# Designing a nanobody against a Sel1 repeat family protein

The target is a Sel1 repeat family protein from Skeletonema marinoi, or possibly one domain of it: MKATARSAACRLLEEAAIAGHPQARYNLAGYEWRNERFDRAVKHWIIAANLGYDDSIQRLKESYKDGLVSKEDFAGALRAHQAAIDATKSPQREAAEKYLAKNAHRIIYN

The starting nanobody, numbered sequentially along its chain: EVQLVESGGGVVQPGGSLRLSCVASRITSPLSLMAWYRQTPGNQRDWLATITRQGKTNYADSVKGRFTVSRDNAKNTVYLQMNSLRPEDTALYYCRDIRSDYWGQGTLVTVSS

Structure prediction before any mutation:
């Protein structure tokens, strides 16, 4: 795979866009679940929880009660979810959100 | 609709063994994510073991090393081999298809002298 260098502004935009798609991670978990890839589904629910997605926490709670996720991984997901909620007010996320809002026209129409 | 029937419960002395069976009928697709639970009076059902269609297993710490879950997909049957039974294993044992949320009626295991 060919690696390309990316600017700090580009990485910030990608991180903000990815952070804005926790539902896509949750839906991917559902896809893996329907295809009987239960370990992958749990991993994607954990990723969605790390992005602050509330519905993934409910899925992980059910999964923990049914032995599909360890006590340690469930506890870790709860902590990461709370940290992601707290981080919605971080200066870096607020700066990225302001940059995207300020530059949304240029990204879409350039 | 799927129907699950557990069997193999009974009375056994401490240190003994039992093998439970869970037979599925009225299925339209192969059994998927199957699990065993147990329940004592006044308590919620406790998860014991899970097995995927491909045979990957997980166990609760309380039964790891003593209980083994297995399956025969051709017979639509899931098994729970219970060894080194203790009085605290006395319970009503249920199987469940986790994805469809179908439960059996349960089979009683009594561990007593």
């Amino acid at each position: 795979m060919k690696a390309t260098a990316r600017s700090a502004a580009c990485r910030l935009l990608e991180e903000a866009a990815i952070a804005g798609h926790p539902q896509a991670r949750y839906n991917l978990a559902g896809y893996e679940w329907r295809n009987e890839r239960f370990d992958r589904a749990v991993k994607h629910w954990i990723i969605a929880a790390n992005l602050g997605y509330d519905d993934s926490i409910q899925r992980l709670k059910e999964s923990y009660k049914d032995g599909l996720v360890s006590k340690e991984d469930f506890a870790g997901a709860l902590r990461a979810h709370q940290a992601a909620i707290d981080a919605t007010k971080s200066p870096q996320r607020e700066a990225a959100e302001k940059y995207l809002a300020k530059n949304a026209h240029r990204i879409i129409y350039n | 609709e799927v129907q699950l029937v557990e069997s193999g419960g009974g009375v056994v002395q401490p240190g003994g063994s039992l093998r439970l069976s869970c037979v599925a009928s009225r299925i339209t697709s192969p059994l998927s994510l199957m699990a065993w639970y147990r329940q004592t009076p006044g308590n919620q059902r406790d998860w014991l073991a899970t097995i995927t269609r491909q045979g990957k297993t997980n166990y609760a710490d309380s039964v790891k090393g003593r209980f083994t879950v297995s399956r025969d997909n051709a017979k639509n049957t899931v098994y729970l081999q219970m060894n080194s039974l203790r009085p605290e294993d006395t319970a009503l044992y249920y199987c469940r298809d986790i994805r469809s949320d179908y439960w059996g009626q349960g089979t009683l295991v009594t561990v007593s002298s």

Nothing here is measured: every structure and every effect on binding is a model's prediction.

## Alanine in place of Lys56, glutamate in place of Arg96

The binder's Lys56 (CDR2) and Arg96 (CDR3) form salt bridges with the target's Asp39 and Asp66. Does this mutant bind less well than the baseline, the best design so far?

Yes, far less well in the prediction, with no reliable pose. Both bridges lose their positive partner, and the glutamate may repel Asp66.

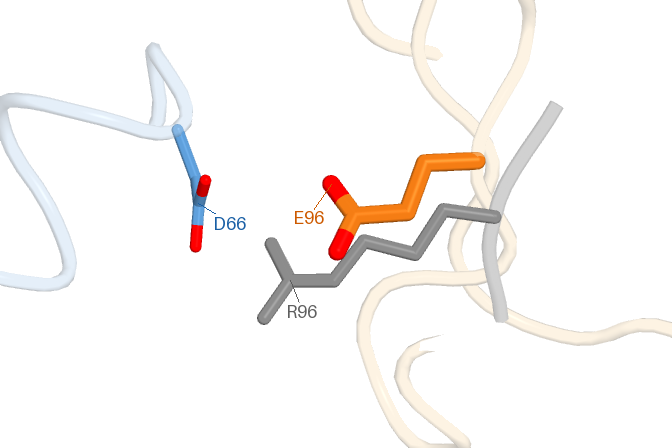
Glutamate in place of Arg96 near Asp66, with the old side chain gray, the new one orange and the target's residues blue. Here and below, any dashes link polar atoms that lie close in one sampled model; a bond that most other predictions lack is treated as absent in the text.

## Tyrosine in place of Arg53, serine in place of Arg96

Arg53 in CDR2 pairs with the target's Glu36, as Arg96 does with its Asp66. How does binding shift, if at all?

Predicted binding shifts sharply downward, and the pose is uncertain. Neutral hydroxyl groups are probably poor substitutes for positive charges facing two acids.

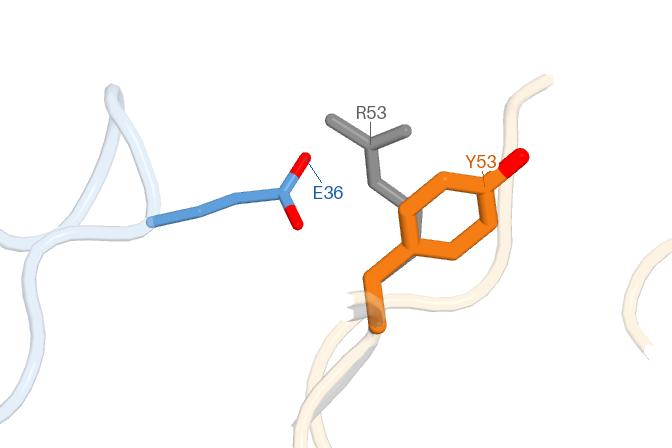
Tyrosine in place of Arg53 near the target's Glu36, overlaid on the baseline's pose.

## Aspartate in place of Asn58, serine in place of Arg99

Asn58 (CDR2) grazes the target's Gly67, while Arg99 (CDR3) lies against its Trp33, Glu36 and Phe38 and forms a salt bridge with Glu36. Do these replacements raise, lower or preserve binding?

They are predicted to lower it, and leave the docking unsettled. Serine lacks arginine's reach and charge, and aspartate may be unwelcome near an acidic surface.

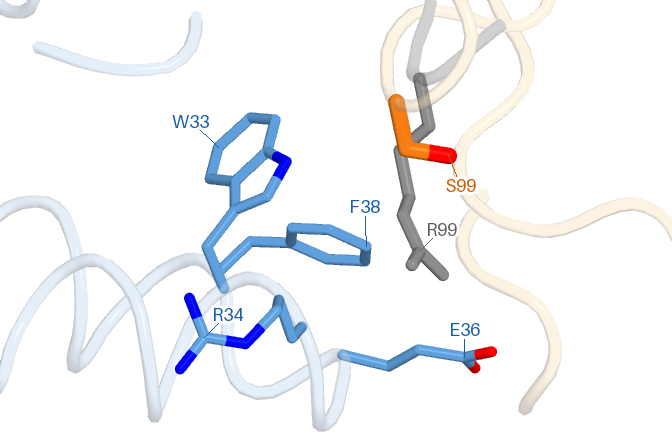
Serine in place of Arg99, with the target's Trp33, Arg34, Glu36 and Phe38.

## Histidine in place of Arg53, phenylalanine in place of Arg99

Both arginines form salt bridges with the target's Glu36. Is this mutant worse at binding than the baseline?

Yes, it is modelled as much worse, without a trustworthy pose. Histidine is mostly uncharged at neutral pH, so Glu36 probably loses both positive partners.

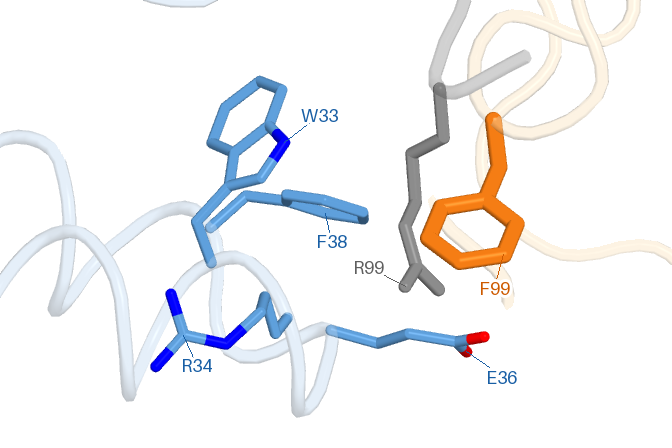
Phenylalanine in place of Arg99, with the target's Trp33, Arg34, Glu36 and Phe38.

## Aspartate in place of Gln54, lysine in place of Arg99

Gln54 (CDR2) has no lasting target contact; Arg99 touches the target's Trp33, Glu36 and Phe38. Do these replacements compromise binding?

No, they are a predicted improvement and become the baseline. Lys99 keeps the Glu36 salt bridge, rests against the target's Arg34 and Glu36, and hydrogen-bonds to Arg34's backbone. Lysine may fit this spot better, but Asp54, though it makes no steady contact, could also contribute.

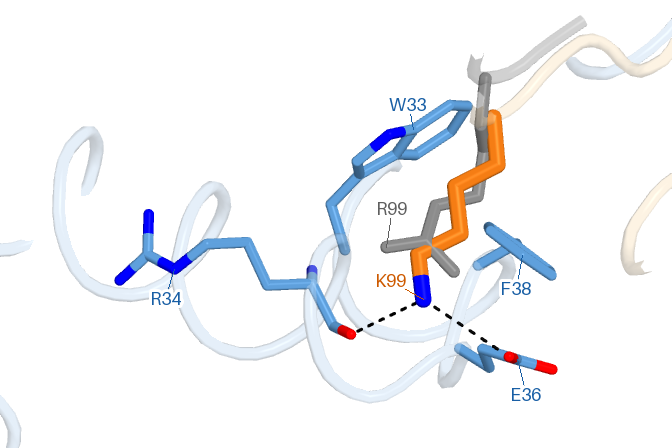
Lysine in place of Arg99, with the target's Trp33, Arg34, Glu36 and Phe38.

## Glycine in place of Ser32, aspartate in place of Asn58, tyrosine in place of Lys99

Ser32 (CDR1) hydrogen-bonds to the target's Glu36, Asn58 now does so to its Gly67 backbone, and Lys99 holds its Arg34 and Glu36. How does binding change?

It erodes badly in the model, and no convincing pose emerges. Glu36 stands to lose two partners, and aspartate cannot donate a hydrogen bond as asparagine can.

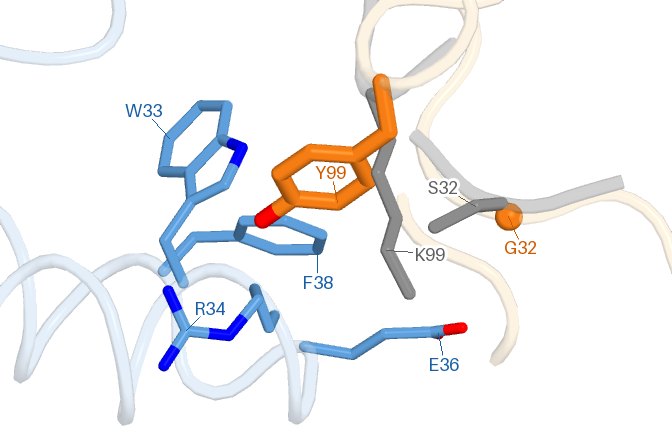
Tyrosine in place of Lys99 and glycine in place of Ser32, overlaid on the baseline's pose near the target's Trp33, Arg34, Glu36 and Phe38.

## Asparagine in place of Leu33, glycine in place of Lys56

The binder's Leu33 (CDR1) nestles against the target's Phe38 and Leu68, and Lys56 pairs with its Asp39. Does this mutant bind less well?

Yes, predicted binding is far weaker and the placement doubtful. Polar asparagine likely suits that greasy patch poorly, and glycine offers Asp39 no charge.

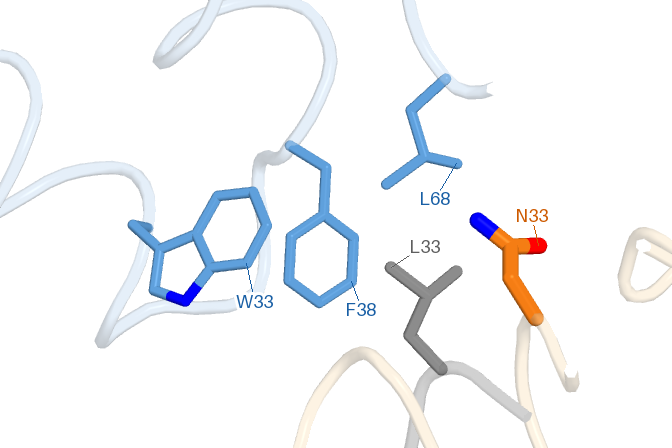
Asparagine in place of Leu33, with the target's Trp33, Phe38 and Leu68.

## Glutamine in place of Arg96, threonine in place of Ile98

Arg96 pairs with the target's Asp66, and Ile98 (CDR3) presses against its Trp33 and Asp66. Which way, if any, does binding shift?

Steeply downward, by prediction, with no dependable pose. Glutamine lacks the charge, and threonine probably offers the tryptophan too little nonpolar surface.

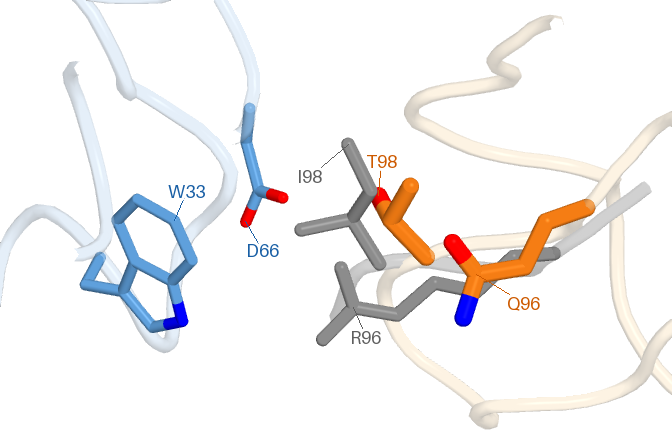
Threonine in place of Ile98 and glutamine in place of Arg96, with the target's Trp33 and Asp66.

## Phenylalanine in place of Leu33, tyrosine in place of Arg96

Consider putting rings where Leu33 meets the target's Phe38 and Leu68 and where Arg96 meets its Asp66. Does that raise, lower or preserve binding?

It greatly lowers computed binding and leaves the pose unresolved. Losing the salt bridge could be enough, though phenylalanine may also crowd the patch.

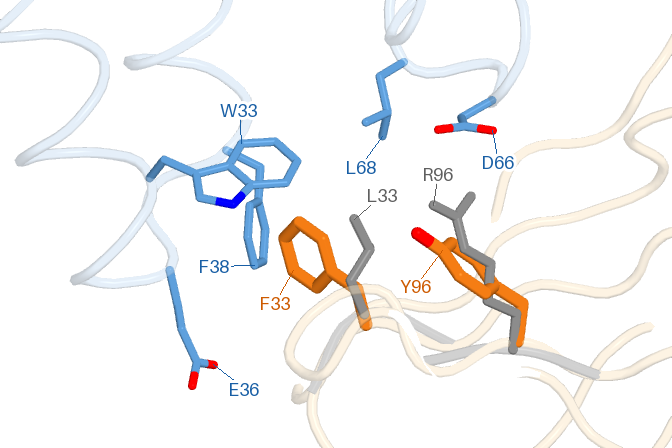
Phenylalanine in place of Leu33 and tyrosine in place of Arg96, overlaid on the baseline's pose near the target's Phe38, Asp66 and Leu68.

## Glutamate in place of Ser32, alanine in place of Thr50

Ser32 hydrogen-bonds to the target's Glu36, while Thr50 (CDR2) now only brushes its Asp66. Is this mutant a worse binder?

Yes, it is expected to be far worse, and cannot be placed with confidence. An acid facing Glu36 plausibly turns attraction into repulsion; alanine's share is unknown.

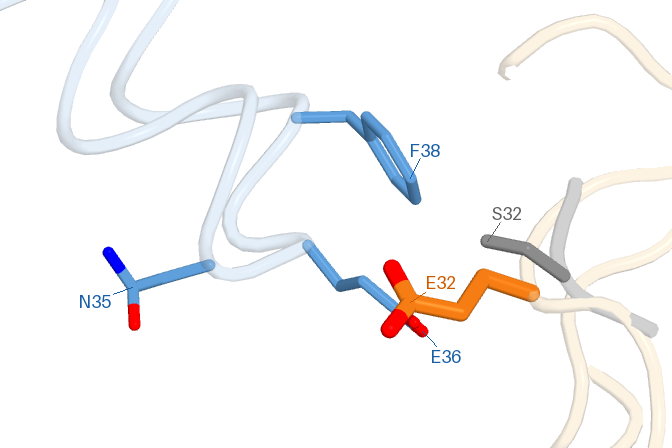
Glutamate in place of Ser32, overlaid on the baseline's pose near the target's Asn35, Glu36 and Phe38.

## Phenylalanine in place of Leu33, isoleucine in place of Arg96

Leu33 covers the target's Phe38 and Leu68, and Arg96 balances its Asp66. Does this pair of replacements compromise binding?

Yes, severely in the prediction, again without a settled pose. Asp66 presumably loses its countercharge, and phenylalanine's own effect remains hidden.

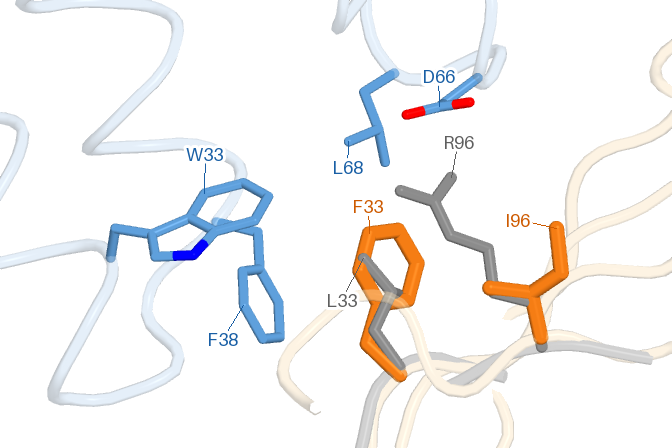
Phenylalanine in place of Leu33 and isoleucine in place of Arg96, overlaid on the baseline's pose near the target's Phe38, Asp66 and Leu68.

## Serine in place of Thr28, tyrosine in place of Ser100

Neither Thr28 (CDR1) nor Ser100 (CDR3) touches the target consistently. What happens to binding?

Predicted binding gets a boost, and this mutant becomes the baseline. Neither new residue makes steady contact, but Lys99 now also leans on the target's Phe38. A subtle loop adjustment is possible, though the contacts do not show which replacement helps.

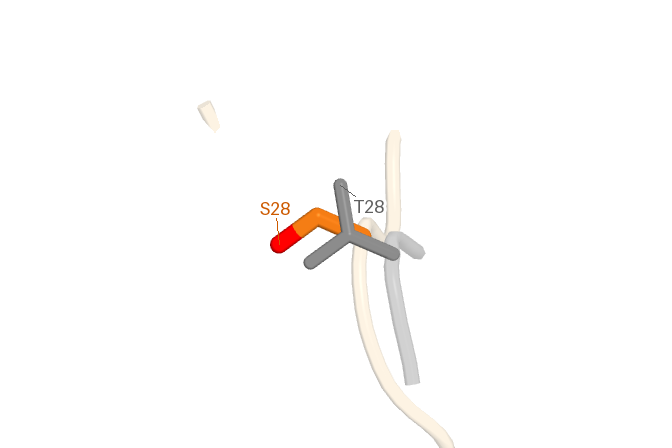
Serine in place of Thr28, with no target residue close enough to be drawn.

## Glutamine in place of Asp54, tyrosine in place of Lys99

Asp54 makes no steady contact, whereas Lys99 touches the target's Arg34, Glu36 and Phe38. Does this mutant bind less well than the baseline?

Yes, much less well, according to the model. Gln54 stays clear of the target. Tyr99 keeps lysine's packing and its hydrogen bond to the Arg34 backbone, and adds the target's Trp33, but has no salt bridge to Glu36. That suggests charge matters more here than extra surface, although position 54 changes too.

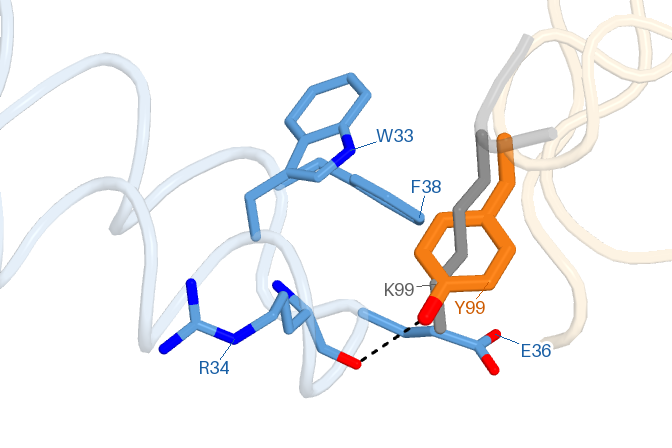
Tyrosine in place of Lys99, with the target's Trp33, Arg34, Glu36 and Phe38.

## Glutamine in place of Ser29, proline in place of Thr50, alanine in place of Thr57

Ser29 (CDR1) and Thr57 (CDR2) have no regular target contact, and Thr50 skims the target's Asp66. Does binding shift?

It shifts upward in the prediction, making this the baseline. Pro50 sits against the target's Leu68, while Gln29 and Ala57 remain out of contact. The binder's framework Trp47 trades a hydrogen bond to the target's Asp66 backbone for packing against its Lys65. Proline's nonpolar ring may suit Leu68, but its effect is not isolated.

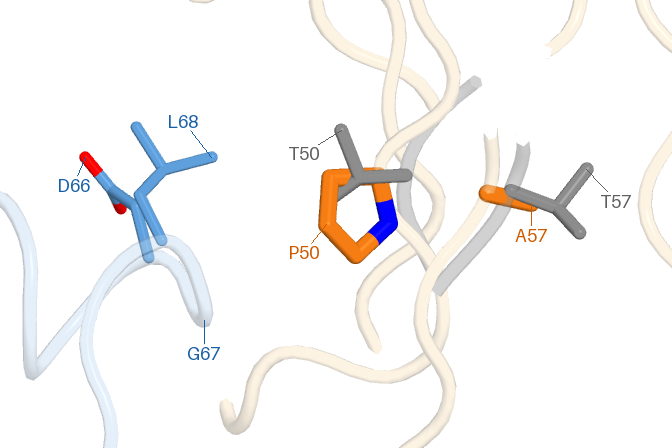
Proline in place of Thr50 and alanine in place of Thr57, with the target's Asp66, Gly67 and Leu68.

## Leucine in place of Thr52, tyrosine in place of Asn58

Thr52 (CDR2) lightly touches the target's Phe38, and Asn58 hydrogen-bonds to its Gly67 backbone. Do these replacements raise, lower or preserve binding?

They lower predicted binding by a wide margin. Leu52 gains no firmer hold on Phe38, and Tyr58 only grazes the target's Asp39 and Gly67. The lost hydrogen bond may contribute, as may poorly accommodated bulk.

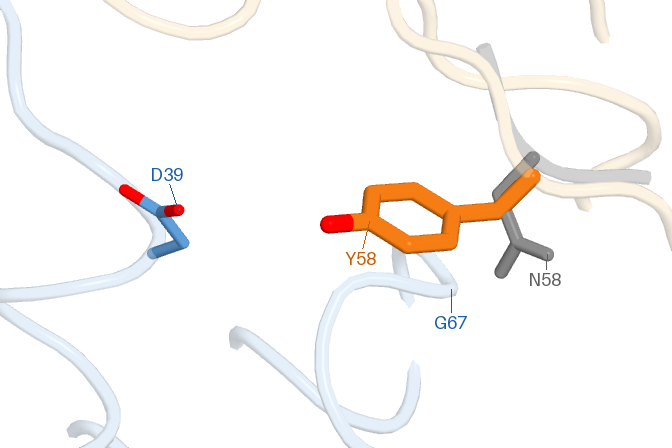
Tyrosine in place of Asn58, with the target's Asp39 and Gly67.

## Tyrosine in place of Arg96, arginine in place of Lys99

Arg96 and Lys99 form salt bridges with the target's Asp66 and Glu36, respectively. Is this mutant worse at binding?

Yes, far worse as computed, with no credible pose. The starting design accommodates Arg99, so losing the charge at 96 is the likelier cause.

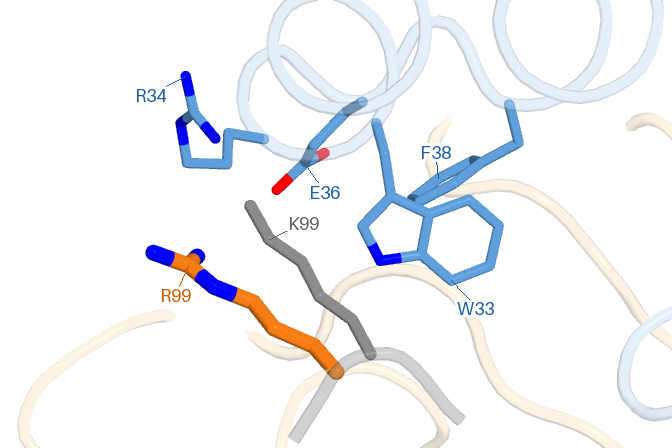
Arginine in place of Lys99, overlaid on the baseline's pose near the target's Trp33, Arg34, Glu36 and Phe38.

## Leucine in place of Arg53, serine in place of Lys99

Both original residues pair with the target's Glu36, and Lys99 also reaches its Arg34 and Phe38. Do the replacements compromise binding?

Yes, the predicted loss is large. Leu53 scarcely reaches Glu36, Ser99 makes no lasting contact, and the binder's Ile98 slips off the target's Trp33. Removing both salt bridges seems to loosen the neighboring packing too.

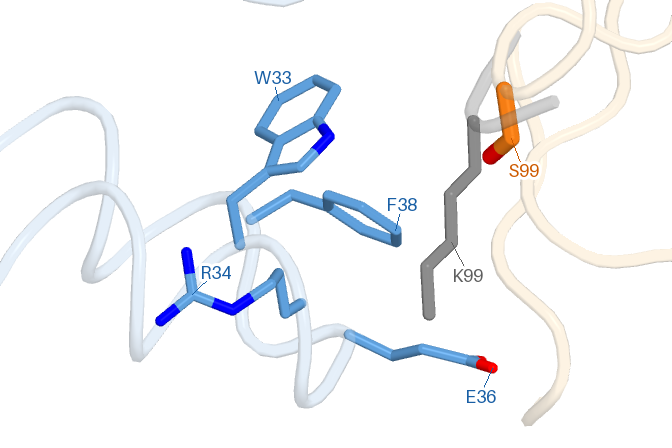
Serine in place of Lys99, with the target's Trp33, Arg34, Glu36 and Phe38.

## Lysine in place of Ile98, tryptophan in place of Lys99

Ile98 rests on the target's Trp33 and Asp66, and Lys99 on its Arg34, Glu36 and Phe38. How does binding respond?

Modelled binding erodes heavily, and the pose becomes unreliable. Moving the charge one position along probably sacrifices both isoleucine's fit and the Glu36 salt bridge.

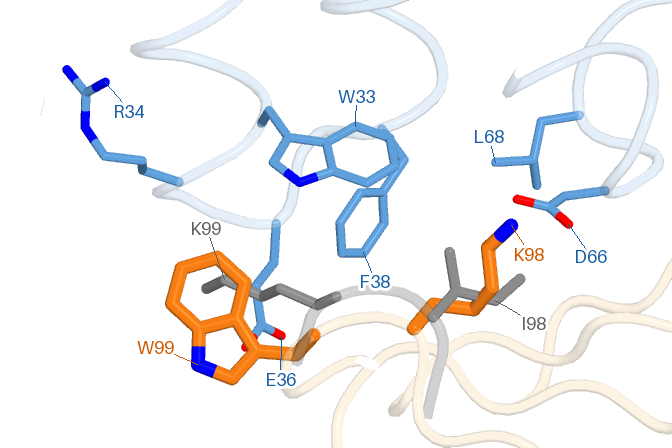
Tryptophan in place of Lys99 and lysine in place of Ile98, overlaid on the baseline's pose near the target's Trp33, Glu36, Phe38 and Asp66.

## Glutamine in place of Thr52, serine in place of Asn58

Thr52 just reaches the target's Phe38, and Asn58 bonds to its Gly67 backbone. Does this mutant bind less well?

No, it is predicted to bind about as well, and the baseline stays. Gln52 lies against Phe38 and hydrogen-bonds to the target's Asp39, while Ser58 keeps only a faint touch on Gly67. The gain and loss may cancel.

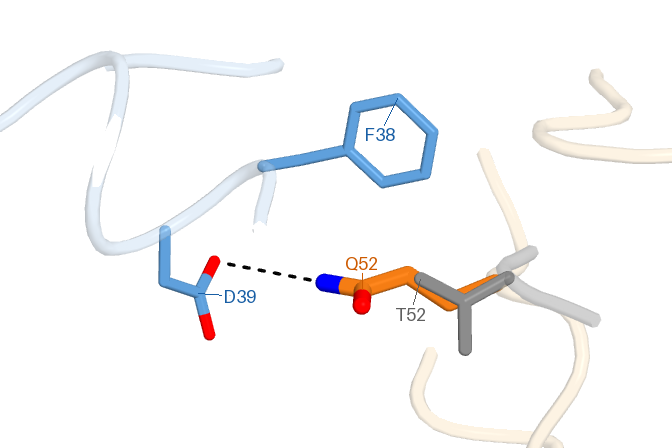
Glutamine in place of Thr52, with the target's Phe38 and Asp39.

## The best design and what the target wants

The best design carries Ser28, Gln29, Pro50, Asp54, Ala57, Lys99 and Tyr100. It is predicted to bind far better than the start, with a confidently modelled interface: EVQLVESGGGVVQPGGSLRLSCVASRISQPLSLMAWYRQTPGNQRDWLAPITRDGKANYADSVKGRFTVSRDNAKNTVYLQMNSLRPEDTALYYCRDIKYDYWGQGTLVTVSS

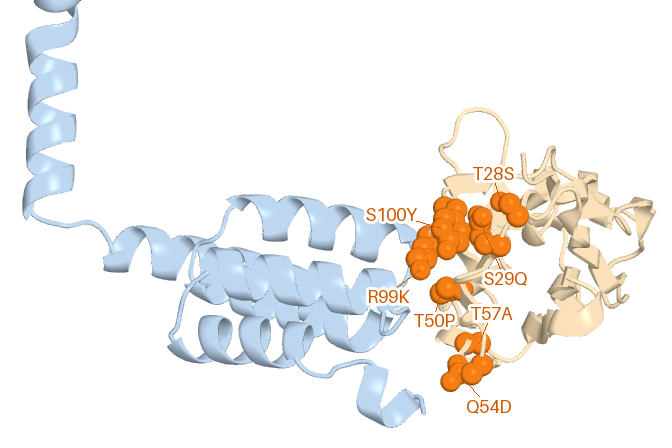
The final complex, with the target pale blue, the binder pale orange and side chains that differ from the start as orange spheres.

The predictions favor positive side chains facing the target's acids: the binder's Arg96 at Asp66, and its Arg53 and Lys99 at Glu36. Hydrogen bonds support these, from the binder's Ser32 to Glu36, its framework Tyr37 to Asp66, and its Lys99 and Asn58 to the target's backbone at Arg34 and Gly67. The Asn58 bond appears expendable when Gln52 adds contacts.

They also favor compact nonpolar side chains: the binder's Leu33 against Phe38 and Leu68, Pro50 against Leu68, and Ile98 against Trp33. Its larger Trp47 covers the target's Lys65 to Gly67.

The predictions disfavor losing the positive charge at binder positions 53, 96 or 99, even for an aromatic ring, as well as acids at 32 or 58 and polar residues at 33 or 98. Every mutant combines replacements, so each single-position preference remains an inference.